Q: What chemical problem does this site pose for an antibody?

A: The target is a D-isomer specific 2-hydroxyacid dehydrogenase NAD-binding domain-containing protein from Tylenchina, possibly just one domain of it. The site spans loops, helical turns and a strand, with greasy side chains lying among charged ones and backbone polar groups. A binder has to cover the nonpolar parts while leaving the polar parts either water or a partner. Every structure and binding outcome here comes from computation, with no measurement behind it.

Q: These are the starting sequences.

Target: MTGNGIANSTIGILGLGRIGGTVAKLLEPFAPENIIYHNRKPKNECKYEYVSFEDLLSKSDYLIVCVDVSTINGILFDYNAFKKMKKSATFINISRGSIVNHDDLYKALSEGVIGAAGLDVTNPEPFPTDHPLFTLKNCIILPHIGSATVSTRKAMIKLSESNLINGLTGKPIIGPVL

Antibody Fv: VH: QVQLVQSGAEVKKPGSSVKVSCKASGGSISKSFVSWVRQAPGQGLEWMGWILPINGQANYAQKFQGRVIITADESSNTAYMELNSLKSEDTAVYYCAKTMLFYRGGIPRPSPNILDIWGQGTMVTVSS VL: DIVLTQTPLSLPVSLGDQASISCRSSQSLLSSNGTNSLHWYLQKPGQSPKLLIYKASNRASGVPDRFSGSGSGTDFTLKISRVEAEDLGVYFCSQGYSMDSITFGAGTKLELK

Computed backbone of the complex, before any changes:
């Protein structure tokens, strides 16, 4: 039940802005095979590979959602979206919970449609404390996370401690002071 | 029915640490939260934090952040609370408590704040 | 932080009396799904706390029907219709509106006159 390691993996970032860029830099020392991203438009002079949303889903071993939800209406991640992801993929949402159908996520995780999830979903509303996601071994829900950068670091550390992400153990995570 | 049995009373010096165990029998605690609550002599109840044993995720009350470590060993059905840098005001009875687990259509639904089953308590005395 | 204020702090009774204990929250405890994250515990002398009422009005297993809980939002009440000797002790309300904090009221001591 250990997750795949970051080394030689594809990291997918949805929303490569200030937060997404910091996440990409945080993960570079772990030697991923590729860092790909999707925005509404490709960034000028970006060293990471721009891909379509569909390719982001299908190619990512670790999909990290960093979008500014003020530019997005409705659900981006429902059961159909999870079905397009790799069976072994780890889904990490440090954006708002409103873009994820959490019942569909529970179904996807419990059925093995995707491998694992890490969520920071307390902004702006408290996550339902009775949600069955809390009973899944392959899902971590972080109730107190300040900034999205801090959230990403804590989520990755916590997922590594629970063996959902292999490859963080024994390496320092270099970044802004928490 | 689940029963929680805690480790025995401890006498500690200021600056030291204590680790209290909470072993469950009669059912698994893995899908429930396990909280730690303390009660100083003659005082009320103070929540310290919880752990979700199935994945090892823990959360701590702000007052104890940095001093408390709550862990669980799912295979032994046991939760632990370690409190570091002890002070005389940490003298209290320490309780573990398992939260209520509901089922709806066969799907388990936890309750992080409904403390259903309590251990017997562990007296920790901090004195020079 | 959500503060719970219990009144009274001491409640002298005779056996057979009705008893009523109030718990007031500094913020609403009513979630969007219509449930209140307010719970009641009894701690008898020398014992661990025991769950009596959860989600404002639901009796825990084995709790006699002389115990009832009511209220919503910020104001909650625990009632005992006919106090028995086994009901003596300290009653605590608790809240857990978010999963990052559980707080308790200061307690109400139910004791014989």
């Amino acid at each position: 039940m250990t997750g795949n390691g970051i080394a030689n993996s594809t990291i997918g970032i949805l929303g490569l802005g200030r937060i997404g860029g910091t996440v990409a830099k945080l993960l570079e020392p772990f030697a991923p095979e590729n860092i790909i991203y999707h925005n509404r438009k490709p960034k000028n002079e970006c060293k990471y590979e721009y891909v379509s949303f569909e390719d982001l889903l299908s190619k990512s071993d670790y999909l990290i959602v960093c979008v500014d939800v003020s530019t997005i209406n409705g659900i981006l991640f429902d059961y159909n979206a999870f079905k397009k992801m790799k069976k072994s993929a780890t889904f990490i949402n440090i954006s708002r919970g409103s873009i994820v159908n959490h019942d569909d996520l529970y179904k996807a995780l419990s059925e093995g449609v995707i491998g694992a999830a890490g969520l920071d979903v307390t902004n702006p509303e408290p996550f339902p404390t009775d949600h069955p996601l809390f009973t899944l071994k392959n899902c971590i829900i972080l109730p107190h996370i300040g900034s999205a950068t801090v959230s990403t670091r804590k989520a990755m550390i916590k997922l590594s401690e629970s063996n959902l992400i292999n490859g963080l153990t024994g390496k320092p995570i270099i970044g802004p002071v928490l | 029915q689940v029963q929680l049995v805690q480790s025995g009373a401890e006498v500690k010096k200021p600056g030291s640490s204590v680790k209290v165990s909470c072993k469950a029998s009669g059912g698994s605690i893995s899908k429930s939260f396990v909280s730690w609550v303390r009660q100083a002599p003659g005082q009320g109840l103070e929540w310290m934090g919880w752990i979700l044993p199935i994945n090892g995720q823990a959360n701590y009350a702000q007052k104890f952040q940095g001093r408390v470590i709550i862990t669980a060993d799912e295979s032994s059905n046991t939760a632990y609370m370690e409190l570091n840098s002890l002070k005389s005001e940490d003298t209290a009875v320490y309780y573990c408590a398992k939260t209520m687990l509901f089922y709806r259509g066969g799907i388990p639904r936890p309750s992080p704040n409904i403390l259903d089953i309590w251990g017997q308590g562990t007296m920790v005395t901090v004195s020079s | 932080d959500i503060v719970l204020t219990q009144t009274p702090l001491s409640l002298p009774v005779s056996l057979g009396d009705q008893a009523s204990i109030s718990c007031r929250s500094s913020q609403s405890l009513l979630s969007s799904n219509g449930t209140n994250s307010l719970h009641w515990y009894l701690q008898k002398p020398g014992q661990s706390p025991k769950l009596l009422i959860y989600k404002a009005s639901n009796r825990a297993s084995g709790v006699p029907d002389r115990f009832s809980g009511s209220g919503s939002g910020t104001d909650f009440t625990l009632k005992i219709s006919r106090v028995e000797a086994e009901d003596l002790g300290v009653y605590f309300c608790s809240q857990g509106y978010s999963m990052d904090s559980i707080t308790f009221g200061a307690g109400t001591k139910l004791e014989l006159k």

How should the residue names be read?

A: H: marks the heavy chain and L: the light chain, and residues without a prefix belong to the target. Numbering is sequential along each chain. Each step is compared with the baseline, the best design up to that point.

Q: What does H:L52Y, in CDR-H2, do?

A: It is predicted to bind more weakly. H:L52 packs against F134, as does nearby H:F33, and with tyrosine the complex can no longer be modelled reliably. A larger ring with a polar tip may fit poorly where leucine makes a simple nonpolar contact.

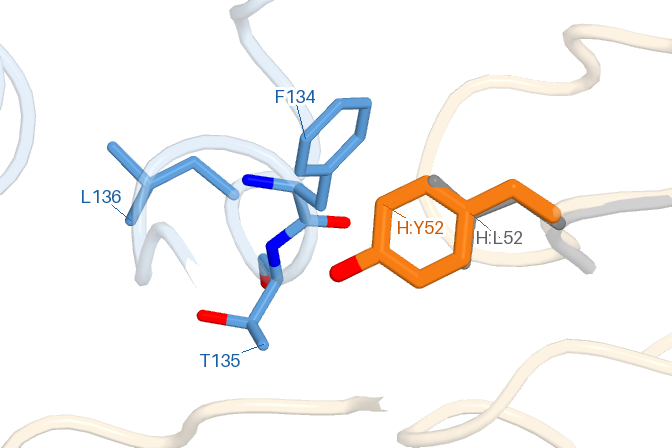
H:L52Y is overlaid on the earlier pose near F134, T135 and L136, with the old side chain gray, the new one orange and target residues blue. Throughout, dashed lines are the polar contacts of just the one model drawn; some don't hold up in repeat predictions, and the text doesn't count them.

Q: And H:I54L, in the same loop?

A: The calculation disfavors it. H:I54 rests on T135, L136 and K137, whereas the leucine variant has no dependable placement. The two residues are isomers with similar hydrophobicity, so the difference probably lies in shape: isoleucine branches next to the backbone, leucine one carbon farther out.

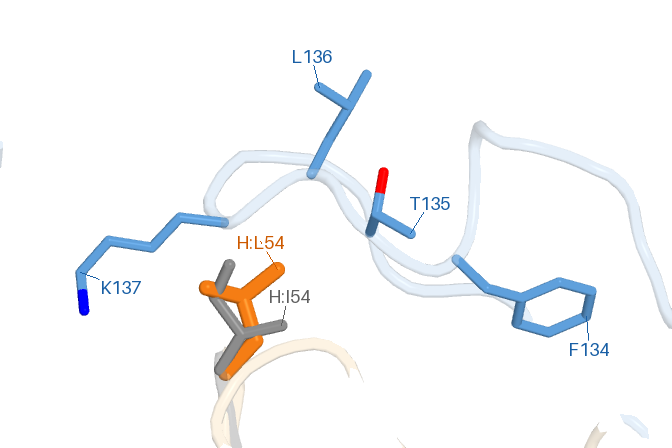
H:I54L is laid onto the earlier pose beside F134, T135, L136 and K137.

Q: How does H:I54E fare?

A: It ranks lower. Glutamate could in principle pair with K137, but no trustworthy binding mode emerges to support that. Giving up isoleucine's compact nonpolar surface against T135 and L136 likely costs more than the charge can return.

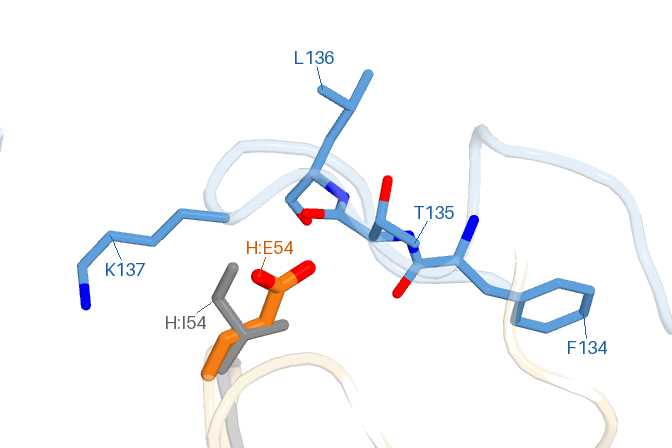
H:I54E is superimposed on the earlier pose with F134, T135, L136 and K137.

Q: What about H:G56N, also in CDR-H2?

A: It ranks about level, so the baseline stays. H:G56 only grazes K158, while the asparagine variant forms a backbone hydrogen bond with it, and L:Y97 picks up packing on P126. These additions bring no clear predicted benefit, perhaps because a peripheral hydrogen bond merely replaces one with water.

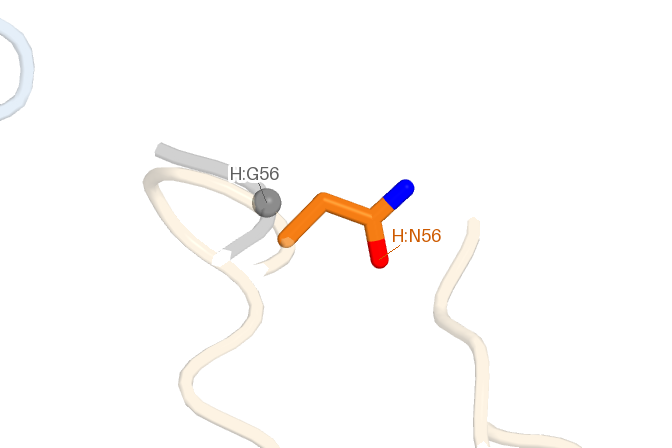
H:G56N is shown with no target residue close enough to be drawn.

Q: What happens with H:I54D?

A: This is a predicted loss. Isoleucine's contacts with T135, L136 and K137 give way to an uncertain pose. Aspartate is shorter than glutamate and fares no differently in direction, which suggests that a neighboring lysine is not enough to make this position suit an acid.

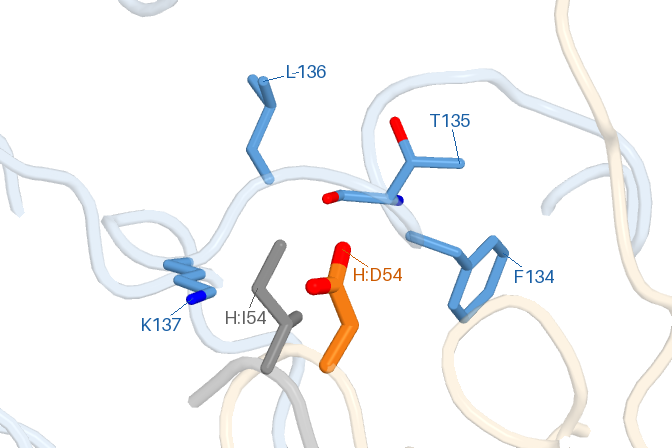
H:I54D appears with F134, T135, L136 and K137.

Q: How does H:N55Y, one position along, compare?

A: It is inferior by the score. H:N55 hydrogen-bonds to the backbone of C139 and packs on I140, and with tyrosine the docking becomes doubtful. A small amide suits the edge of a strand, whereas tyrosine probably holds its hydroxyl too far out to make the same bond.

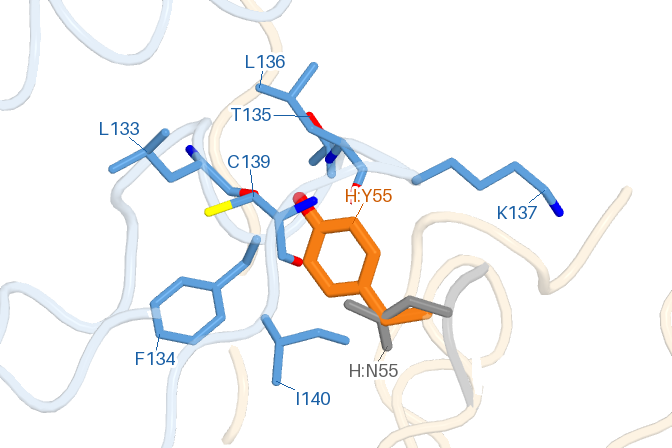
H:N55Y is placed on the earlier pose among target residues including K137, C139 and I140.

Q: And H:Q57Y, farther along CDR-H2?

A: The variant is predicted to bind more weakly. H:Q57 hydrogen-bonds to the backbone of I141, on the same strand, and the tyrosine version finds no convincing position on the target. A rigid ring may be unable to reach that backbone the way a flexible amide does.

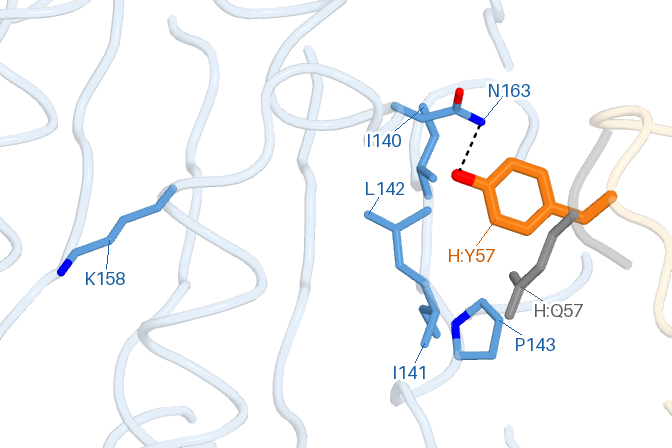
H:Q57Y is shown with target residues including I140, I141, L142 and P143.

Q: In CDR-H3, what does H:I107T do?

A: It ranks below the baseline. H:I107 lies against the rings of Y106 and P132, and the threonine variant's arrangement is unresolved. Threonine keeps the branching but is smaller and more polar, so it probably covers this hydrophobic patch less well.

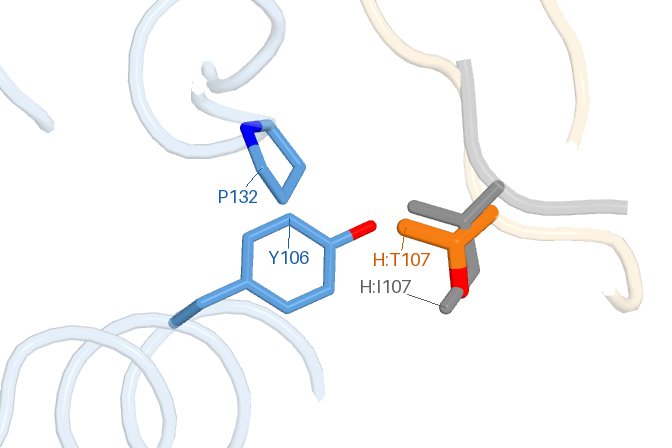
H:I107T is drawn beside Y106 and P132.

Q: What about H:P112T, in the same loop?

A: It is a large predicted gain and becomes the baseline. H:P112 simply packs on T129. Threonine keeps that contact, adds packing on F134 and makes a backbone-to-backbone hydrogen bond with T129. Proline has no backbone NH and restricts the chain's shape, so replacing it plausibly lets the loop pair with the target's backbone.

The interface also shifts elsewhere. L:K55 forms a salt bridge with D130, L:Y97 packs on P126, and L:M99 leaves T129 and gains I141, while H:I54 loses L136 and H:P110 loses D130. The gain may therefore reflect this broader resettling as well as the new hydrogen bond.

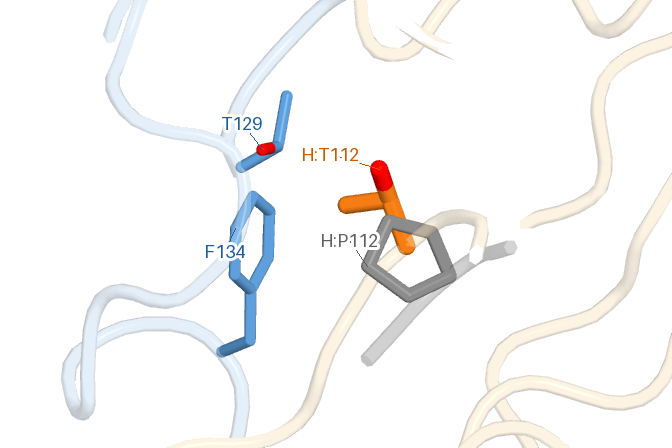
H:P112T is shown with T129 and F134.

Q: With H:P112T carried forward, how does the neighboring H:S111D fare?

A: It is disfavored by the calculation. H:S111 only brushes T129 and D130. Aspartate hydrogen-bonds to T129 but also presses against D130, bringing like charges together, and that repulsion may outweigh the bond. H:P110 loses its packing on F134 too, and both H:N59 and L:M99 come away from P143.

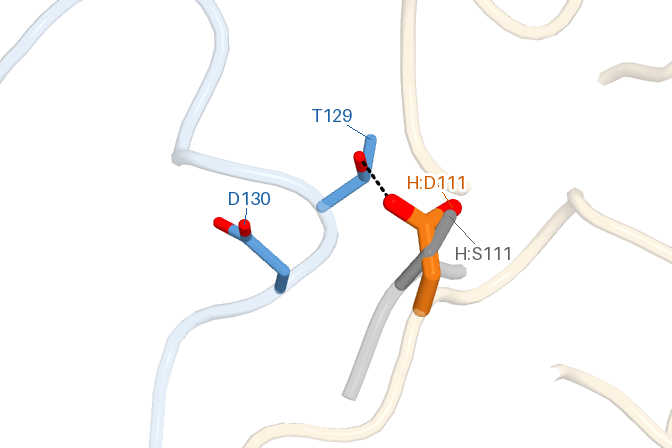
H:S111D appears next to T129 and D130.

Q: And H:P110Y, just before it in CDR-H3?

A: It is predicted to bind far more weakly. H:P110 packs on F134 and T135, and the tyrosine variant cannot be placed with any certainty. This proline probably provides both a compact contact and a bend in the loop, neither of which a bulky tyrosine would preserve.

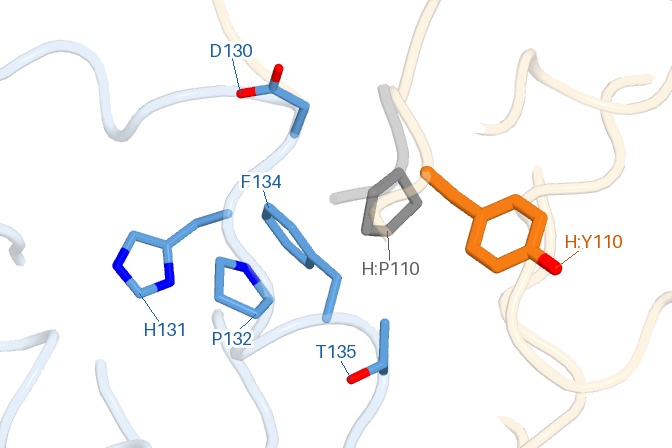
H:P110Y is drawn with D130, H131, P132, F134 and T135.

Q: Back in CDR-H2, what does H:N55I do?

A: It ranks much lower. The hydrogen bond from H:N55 to the backbone of C139 is one that an isoleucine side chain cannot make, and the modelled complex becomes unreliable. Together with the tyrosine result, this suggests the position needs a small polar group in the right place.

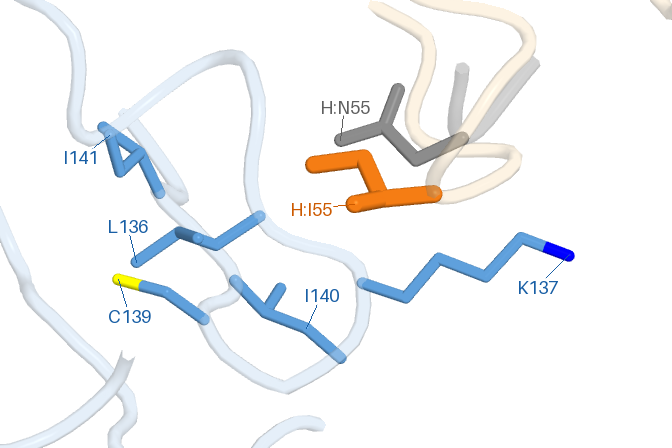
H:N55I is shown among L136, K137, C139, I140 and I141.

Q: How does H:N113L, in CDR-H3, turn out?

A: It is a large predicted loss. H:N113 has only a glancing contact with T129, yet leucine leaves the binding mode undetermined. So slight a contact does not explain the result, though asparagine may help shape the loop next to H:T112.

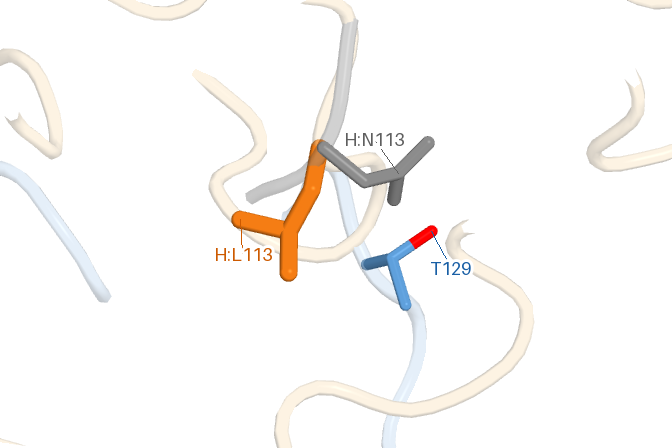
H:N113L is overlaid on the earlier pose near T129.

Q: On the light chain, what about L:D100T in CDR-L3?

A: It is predicted to bind more tightly and joins H:P112T in the baseline. Both aspartate and threonine pack on P143, and a neutral side chain with a methyl group may suit that nonpolar ring better than a carboxylate. Meanwhile H:P110 gains D130, H131 and P132 and lets go of F134, and H:N59 loses P143. The local contact is retained, so the benefit could be partly indirect.

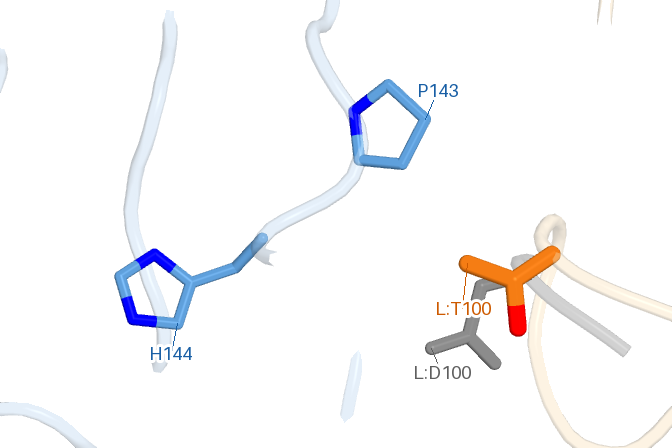
L:D100T is drawn beside P143 and H144.

Q: What does H:S111Y, in CDR-H3, do to that baseline?

A: The calculation strongly disfavors it. Serine makes only light contact with T129, and with tyrosine no credible pose is found. Since aspartate also ranks lower here, a reasonable inference is that this position between H:P110 and H:T112 tolerates little beyond a small, neutral residue.

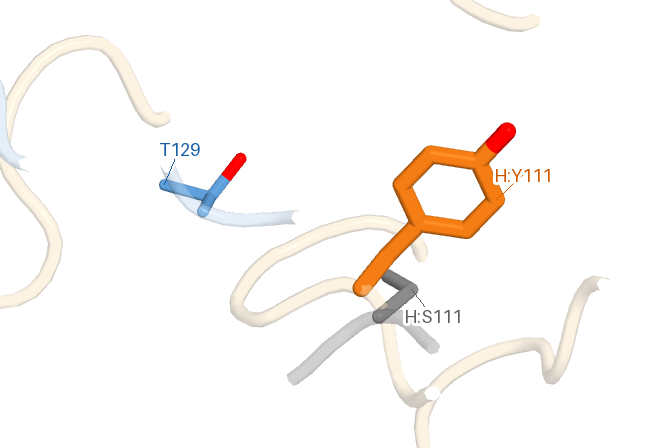
H:S111Y appears with T129.

Q: And L:S31R, in CDR-L1?

A: It is far inferior by the score. L:S31 has no persistent contact with the target, while arginine reaches out to hydrogen-bond with the backbone of P126 and F127. H:P110 regains F134 but loses P132, H:N55 loses its packing on I140, and the baseline's hydrogen bond between H:N113 and T129 disappears. The long side chain may gain its bonds by pulling the rest of the interface out of place.

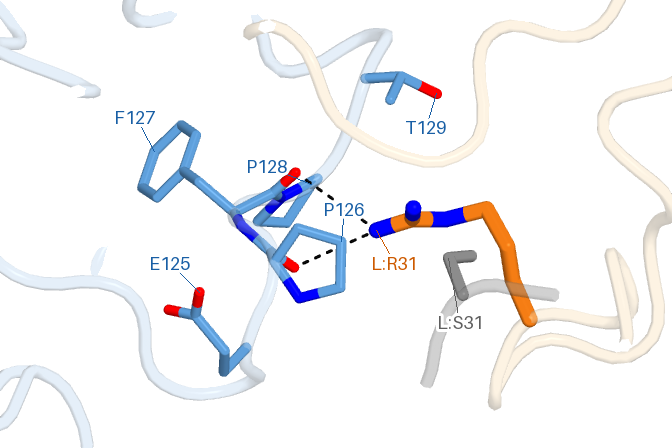
L:S31R is shown with E125, P126, F127, P128 and T129.

Q: How does H:I54F, in CDR-H2, fare?

A: It is predicted to bind much more weakly. In this baseline H:I54 packs on K137, and phenylalanine leaves the antibody's placement in doubt. With leucine, glutamate and aspartate also ranking lower, the position seems to depend on isoleucine's particular shape, beyond hydrophobicity or charge.

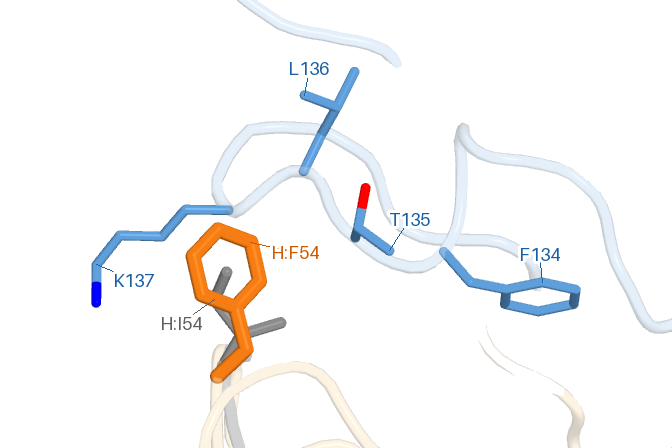
H:I54F is laid onto the earlier pose beside F134, T135, L136 and K137.

Q: Which design is best overall?

A: The one carrying H:P112T/L:D100T. It ranks far above the starting design, and its interface is predicted with confidence.

Final sequence: VH: QVQLVQSGAEVKKPGSSVKVSCKASGGSISKSFVSWVRQAPGQGLEWMGWILPINGQANYAQKFQGRVIITADESSNTAYMELNSLKSEDTAVYYCAKTMLFYRGGIPRPSTNILDIWGQGTMVTVSS VL: DIVLTQTPLSLPVSLGDQASISCRSSQSLLSSNGTNSLHWYLQKPGQSPKLLIYKASNRASGVPDRFSGSGSGTDFTLKISRVEAEDLGVYFCSQGYSMTSITFGAGTKLELK

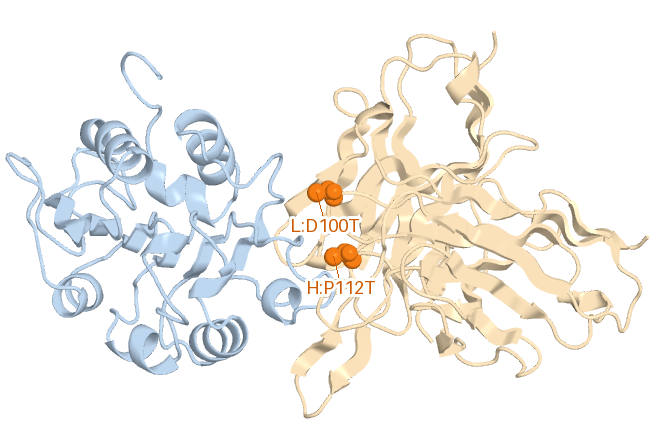
The whole final complex is shown with the target pale blue, the binder pale orange and the side chains that differ from the start as orange spheres.

Q: What does this target want from a binder?

A: The predictions favor well-fitted nonpolar contacts around a few precisely placed hydrogen bonds. F134 is surrounded by H:F33, H:L52, H:T112 and L:M99. H:I107 covers Y106 and P132, H:P110 lies across D130, H131, P132 and T135, and H:I54 rests on K137. At the positions tested among these, the favored residues are leucine at H:52, isoleucine at H:54 and H:107, and proline at H:110.

The target's backbone supplies the polar anchors. The side-chain amides of H:N55 and H:Q57 suit C139 and I141, and threonine is favored over proline at H:112, where it pairs with the backbone of T129. Beside it, the calculation prefers a small serine at H:111 and asparagine at H:113, which also hydrogen-bonds to T129. Against P143 it prefers neutral threonine to aspartate at L:100.

The predictions argue against aromatic replacements at the tested CDR-H2 and CDR-H3 positions, acids at H:54 or next to D130, and a long arginine at L:31. An added hydrogen bond appears worth having only when the surrounding interface still fits.